# Recognizing a charge-rimmed nonpolar patch on an XRE-family regulator

A nonpolar patch surrounded by charged side chains poses a double problem: a binder must cover the patch while leaving each nearby charge with a partner or with access to water. Such a site occurs on this target, a transcriptional regulator with an XRE-family helix-turn-helix domain from Hyphomicrobiales. All structures and binding effects described here are computed, not measured.

Target sequence: MLKLKQYLEKHKITHAAFAEKVGVSQATVNRYVSGDRSPSKRTILRIKEATKGFVKERDWFVQMDRAA

Starting minibinder, 81 residues: DEALLFRRAREAIRLRRKAKASGKNVKKAKKLLKQAIDSLATQYEILLNADKMDPDEVKRKIKALDKETIRLIKKIKRAAN

Structure prediction before any mutation:
């Protein structure tokens, strides 16, 4: 399970609310959660801050092989 | 270079998928991919935090991890053939 998805579900945060917090569209957050898109370096750091360190830089690499 | 790390991750994944499609060394290729992804993720973390580290230590660690990643990708390529 993707770390960002886990965080949002655990804390009952909507994709729209999270998108506003990190400065991206809801559609972009949907793609981050599904793993269809990896964020830019700047956005990765914003997500790390917004999730209080739960979603880290390395997690975006680790999840690239999600279907393997 | 961050773009290089992501390109190498995609290449490694492609090779592991080739092994799965051909049925050759599927478990070995999957294990090697995990190791390659871990090596790439470590490189990425070092690069993002490099300004807080000794430049010579960063250079040594990245060089070692890059060599290991290249070695692992070659092993996946061989396992897929």
């Amino acid at each position: 399970m993707l770390k960002l998805k886990q965080y949002l579900e655990k804390h009952k945060i909507t994709h729209a609310a999270f998108a506003e917090k990190v400065g991206v569209s809801q559609a972009t957050v949907n793609r981050y959660v599904s793993g269809d898109r990896s964020p830019s370096k700047r956005t990765i750091l914003r997500i790390k801050e917004a999730t209080k360190g739960f979603v880290k830089e390395r997690d975006w690499f680790v999840q690239m092989d999600r279907a393997a | 270079d961050e773009a290089l790390l992501f390109r190498r991750a995609r290449e490694a994944i492609r090779l592991r998928r080739k092994a799965k499609a051909s049925g050759k060394n599927v478990k070995k290729a999957k294990k090697l991919l995990k190791q390659a992804i871990d090596s790439l993720a470590t490189q990425y973390e070092i690069l993002l935090n490099a300004d807080k580290m000794d430049p010579d230590e960063v250079k040594r660690k990245i060089k070692a991890l890059d060599k290991e990643t290249i070695r692992l990708i070659k092993k996946i390529k061989r396992a897929a053939n």

The binder's first two helices gather around target F61 and reach its nonpolar neighbors I44, V62 and M64. At the rim, binder E2 pairs with target K41, binder R16 with target D65, and binder D38 and E45 with target R58. Each design is made from, and compared with, the best one so far, called the reference.

## The binder's third helix and the borders of the patch

The first change, R78->K, replaces an arginine in binder helix 3 that has no lasting contact with the target. With it, predicted binding comes out about equal to the reference, and R78 stays. The lysine cannot be placed reliably, but keeping the same charge away from the interface plausibly matters little.

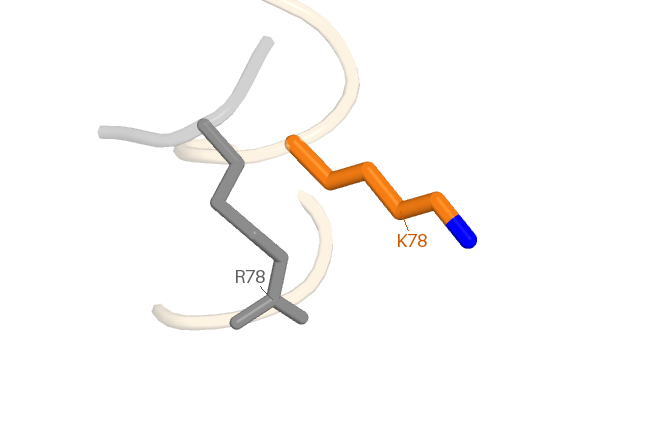
Binder R78->K, with no target residue near enough to draw; close-ups show the old side chain in gray, the new in orange and target residues in blue. Here and below, any dashes link polar atoms that lie close in one sampled model; the discussion ignores those that don't recur across predictions.

E2->Q + A9->F alters two residues of binder helix 1: the glutamate paired with target K41 and the alanine lying against target F61 and M64. Predicted affinity stands below that of the reference, and the pair is dropped. No dependable structure emerges. A lost charge pair or crowding by the new ring could each be responsible.

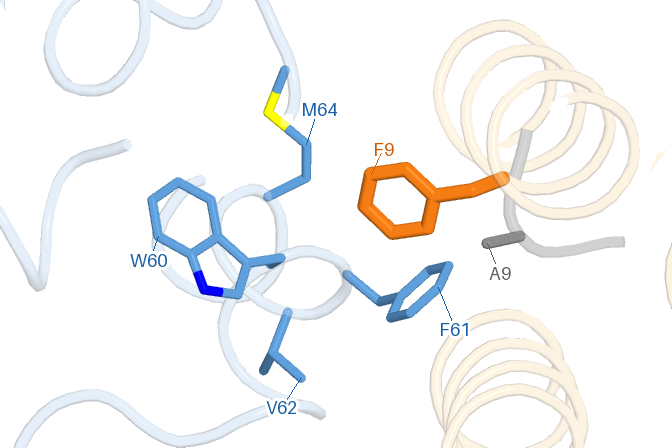
Binder A9->F beside target W60, F61, V62 and M64.

N49->Y, in binder helix 2, replaces an asparagine that only grazes target E57. Computed against the reference, the effect on binding is flat, and the change is not adopted. The tyrosine forms a hydrogen bond to target E57, which may do little more than replace a bond to water.

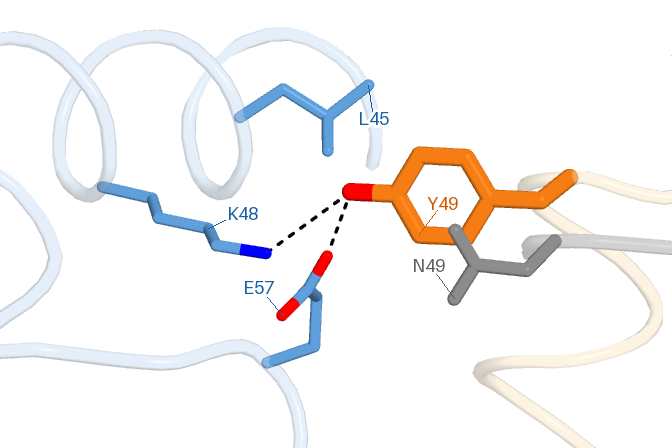
Binder N49->Y with target L45, K48 and E57.

I62->L moves a methyl branch in a binder helix 3 residue that makes no regular contact with the target. The variant keeps its predicted affinity, and I62 remains. Leucine likewise stays out of the interface, which probably explains the indifference.

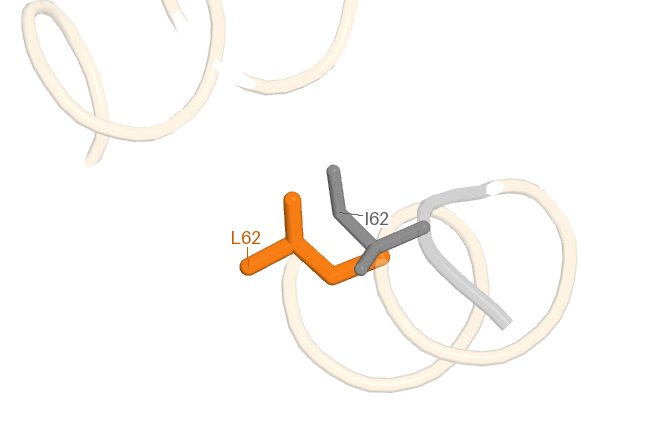
Binder I62->L, with no target residue in drawing range.

K77->E reverses a charge in binder helix 3, again at a residue with no persistent target partner. The variant is expected to bind about as strongly as the reference, which is unchanged. The glutamate's placement is uncertain, but the result suggests little sensitivity to charge here.

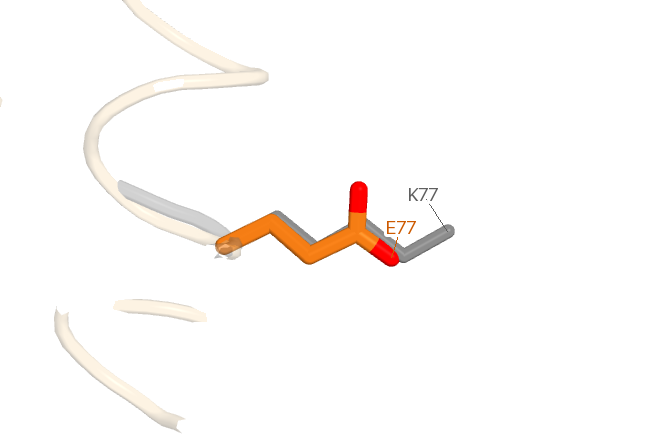
Binder K77->E, with the variant overlaid on the earlier design's pose and no target residue close enough to show.

## The surface from target K41 to F61

Y44->M exchanges a ring in binder helix 2 for a flexible thioether chain. The tyrosine rests against target I44, E57 and F61. The prediction is a far better binder, and this design becomes the reference.

Methionine meets the same residues, but the surroundings adjust. Binder E2 now lies against target K41 and hydrogen-bonds to its backbone, and binder F6 reaches target S38. Binder A41 and E45 give up their packing against target F61 and R58, respectively. A pliable nonpolar chain probably follows this surface better than a rigid ring, letting helix 1 settle into place.

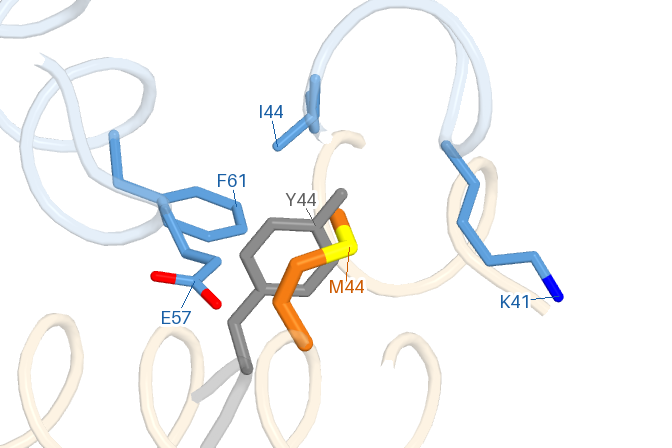
Binder Y44->M among target K41, I44, E57 and F61.

E2->I + L40->R replaces both the binder glutamate bonded to the backbone of target K41 and a helix 2 leucine that covers target F61. With these changes, modelled binding comes out far weaker, and neither is kept. Each new side chain touches the same partner as before, but the backbone hydrogen bond disappears and binder A9 leaves target F61. The missing bond, a charge against the aromatic ring, or both could account for the loss.

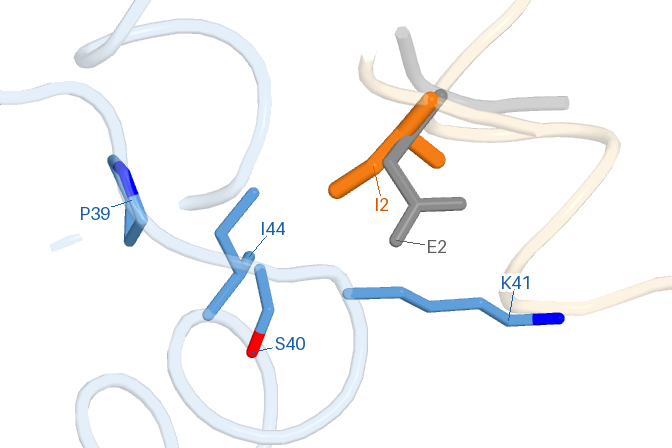
Binder E2->I near target P39, S40, K41 and I44.

E2->R changes only that glutamate, reversing the binder's charge beside target K41. Predicted affinity stands far below that of the reference, so E2 stays. Arginine stretches along target P39, S40 and K41 without making the backbone bond. Like isoleucine, it has no side-chain acceptor for such a bond, and its charge probably repels the target lysine as well.

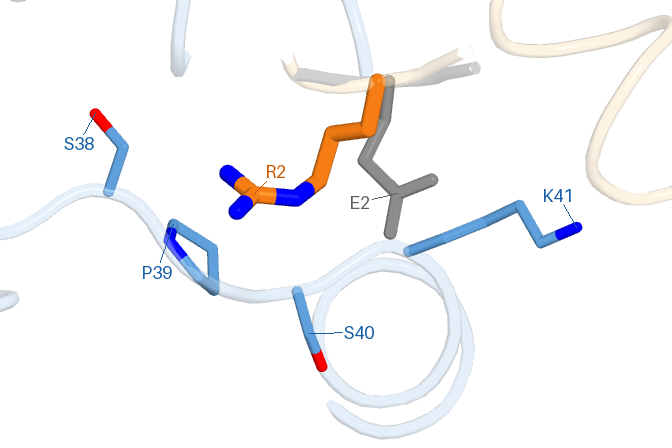
Binder E2->R alongside target S38, P39, S40 and K41.

M44->H puts a polar ring where the binder's methionine meets target I44, E57 and F61. The computed effect on binding is strongly negative, and methionine is retained. The new contacts cannot be assigned with confidence. Histidine may be both too rigid and too polar for this largely nonpolar spot.

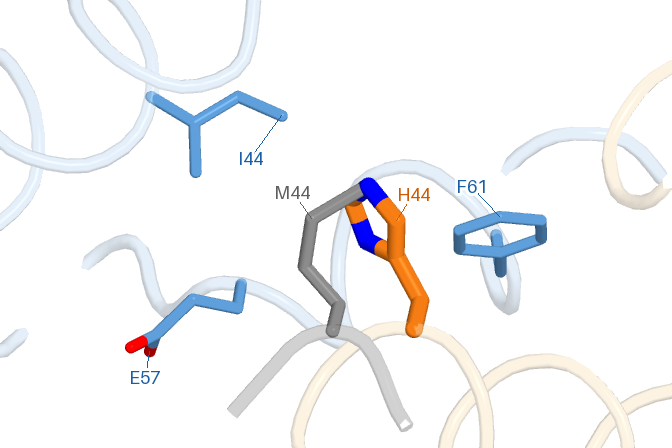
Binder M44->H facing target I44, E57 and F61.

F6->W enlarges a ring in binder helix 1 that touches target S38, W60, F61 and M64. The variant roughly keeps its predicted affinity and is not carried forward. Tryptophan holds those partners and adds target I44, while binder R10 loses touch with target M64. The gain and loss may cancel.

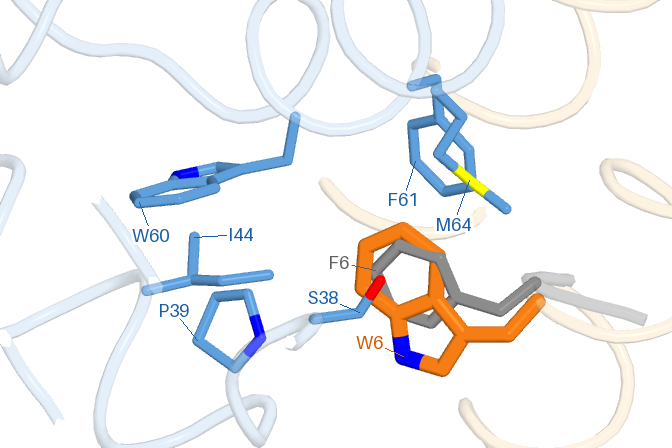
Binder F6->W with target S38, P39, I44, W60, F61 and M64.

M44->F substitutes a wholly nonpolar ring for the binder methionine lying against target I44, E57 and F61. The variant is expected to bind far less strongly and is set aside. Phenylalanine keeps these neighbors, but binder A41 and E45 resume the packing they have in the tyrosine design, and binder A9 and R10 part from target F61 and M64, respectively. Nonpolar character alone thus seems insufficient: a ring here appears to change how both helices sit.

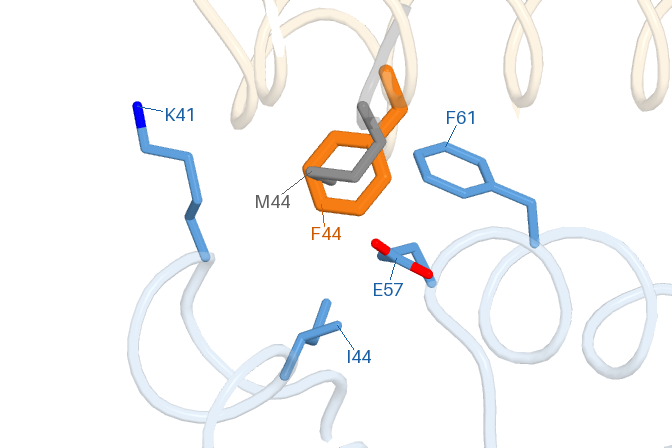
Binder M44->F among target K41, I44, E57 and F61.

L40->G removes a side chain of binder helix 2 that leans on target F61. The prediction is a poorer binder than the reference, and L40 stays. Glycine scarcely reaches that ring. Binder E2 and A41 pick up contacts, but binder A9 loses target F61 and binder I13 loses target D65. Thinner cover over the patch and glycine's low helix propensity are both plausible costs.

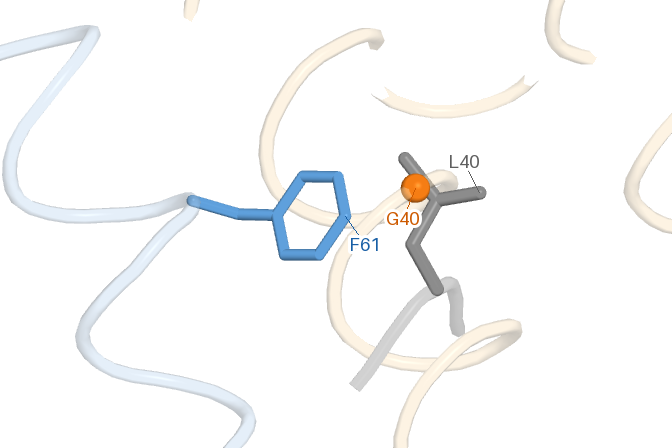
Binder L40->G next to target F61.

## The flanks around target L45, R58 and D65

R17->F + M44->K changes both binding helices. Binder R17 hydrogen-bonds to the backbone of target M64 and touches target A68, while binder M44 lies against target I44, E57 and F61. With this pair, predicted binding comes out far weaker, and the reference stands. No trustworthy structure is available. A charge at position 44 would fit poorly with that site's apparent preferences, but its effect cannot be separated from the change at 17.

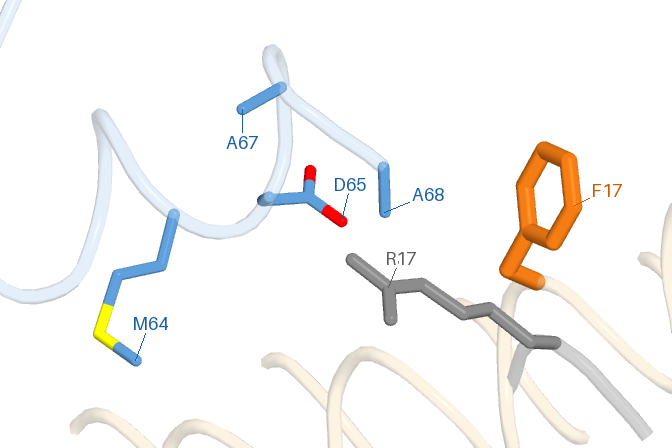
Binder R17->F near target M64, D65, A67 and A68.

N49->Y is now made in the binder carrying M44, where the asparagine has no stable target contact. Predicted affinity stands above that of the reference, and this design takes its place. The tyrosine rests on target L45, and binder L48 gains contact with target I44.

In the binder carrying Y44, the same change gives a hydrogen bond to target E57 and no predicted benefit. Methionine at 44 probably seats the helix so that the ring can cover nonpolar surface instead.

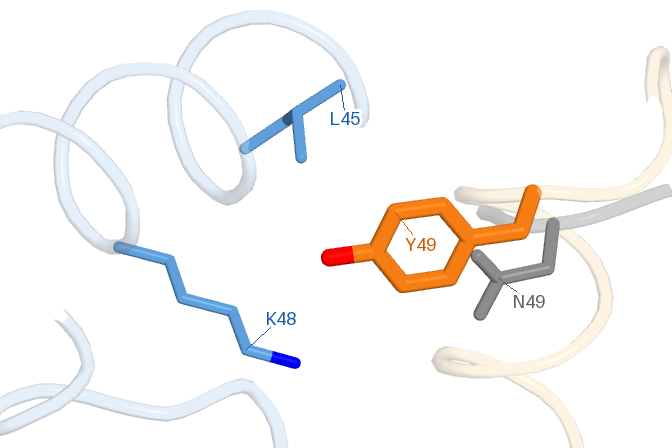
Binder N49->Y beside target L45 and K48.

D38->Q neutralizes a residue of binder helix 2 that forms a salt bridge with target R58. Computed against the reference, binding is essentially unchanged, and D38 is kept. Glutamine only brushes that arginine, while binder R17 gains a hydrogen bond to the backbone of target A67. The bridge may be worth little in competition with water, or the new bond may offset its loss.

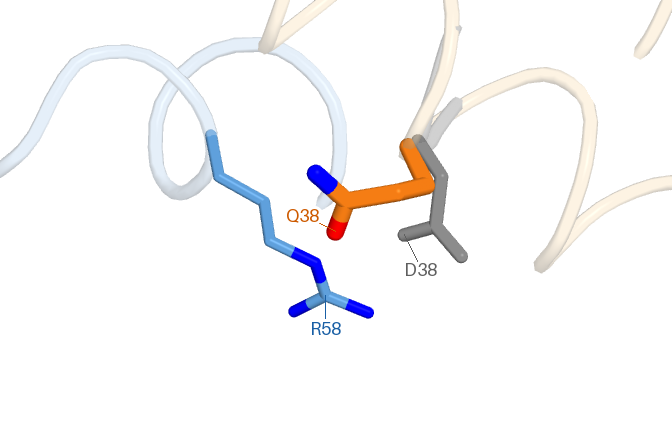
Binder D38->Q opposite target R58.

L5->I + R17->L makes two changes in binder helix 1. L5 touches target F61, while R17 now forms a salt bridge with target D65, bonds to its backbone and touches target A68. The variant gains predicted affinity and becomes the reference.

Isoleucine stays against target F61, and leucine keeps only the contact with target A68. Binder R16 and L33 now pack against target D65, and binder A41 against target F61. Closer packing may outweigh the lost polar bonds, though neither change can be credited alone.

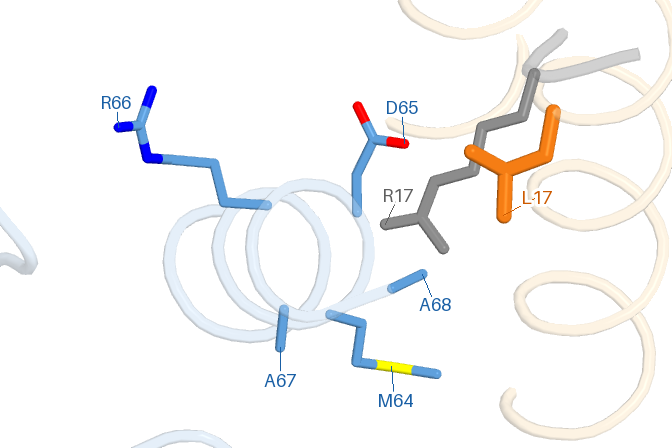
Binder R17->L with target M64, D65, R66, A67 and A68.

R16->L replaces the adjacent binder arginine, which lies along target D65 and pairs with its charge. The variant is expected to bind far less strongly, so R16 stays. Leucine touches target A68 instead, and among other shifts binder I13 also loses target D65. With leucine already at binder position 17, the aspartate is probably left without a countercharge, and new polar bonds to target E57 and R58 do not appear to compensate.

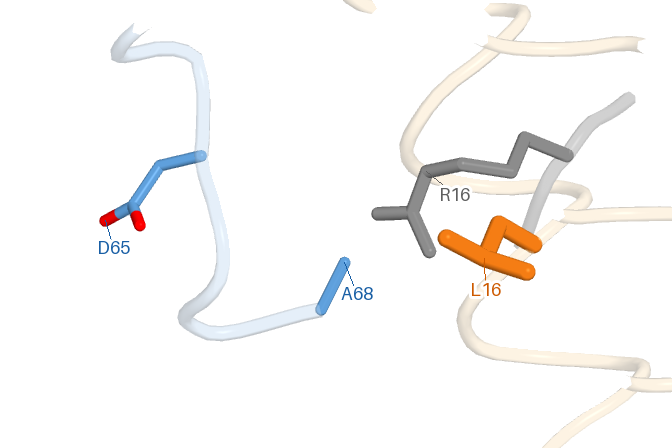
Binder R16->L near target D65 and A68.

## The surroundings of target I44

L48->R introduces a charge in binder helix 2, where leucine nestles among target K41, I44, L45 and E57. The prediction is a far poorer binder, and the change is discarded. Of those partners, arginine retains only L45. Binder M44 also loses target I44, and binder F6 and A9 shed contacts. A long cation near target K41 probably disrupts packing that a compact nonpolar group supports.

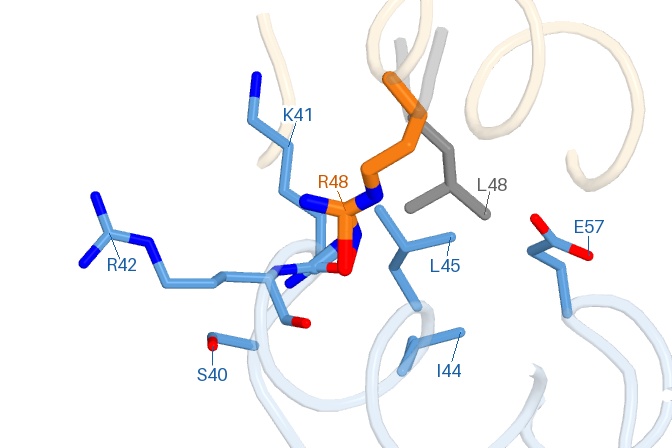
Binder L48->R among target S40, K41, R42, I44, L45 and E57.

F6->W is made in the current reference, where the binder's phenylalanine touches target S38, F61 and M64. With tryptophan, modelled binding comes out about equal, and F6 remains. The larger ring again reaches target I44, while target M64 trades contact with binder A9 for binder R10. The site seems to accommodate the extra bulk without rewarding it.

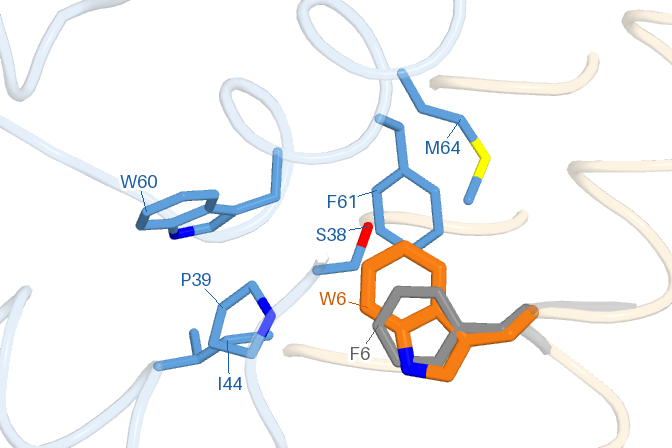
Binder F6->W beside target S38, P39, I44, W60, F61 and M64.

## The interface as a whole

The best design carries L5->I + R17->L + Y44->M + N49->Y. It is predicted to bind far better than the starting binder, and its interface is modelled with confidence.

Final sequence: DEALIFRRAREAIRLRLKAKASGKNVKKAKKLLKQAIDSLATQMEILLYADKMDPDEVKRKIKALDKETIRLIKKIKRAAN

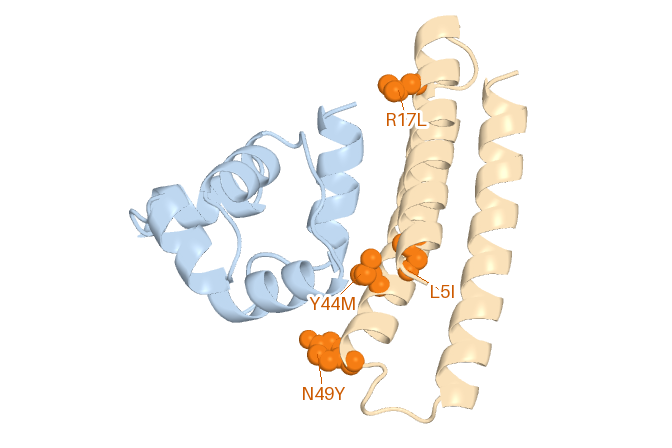
The final complex, with the target in pale blue, the binder in pale orange and side chains that differ from the start as orange spheres.

The predictions favor nonpolar cover over target F61 and its neighbors, supplied by binder I5, F6, A9, I13, I37, L40, A41 and M44. The clearest preference is for flexible, uncharged methionine at binder position 44. Binder L48 extends the cover across target I44 and L45, and tyrosine at 49 helps when M44 is present. Binder position 6 accepts phenylalanine or tryptophan, while I5 and L17 are supported only as a pair.

At the rim, the predictions favor glutamate at binder position 2, accepting a hydrogen bond from the backbone of target K41, and arginine at 16, pairing with target D65. The salt bridge from binder D38 appears dispensable, and the changes sampled in helix 3 make little difference. The features to avoid in the binder, by these predictions, are a ring at 44, glycine at 40, arginine at 2 or 48, and loss of the charge at 16. Bulk at 9 and positive charge at 40 or 44 are also suspect, although each appears only alongside another change.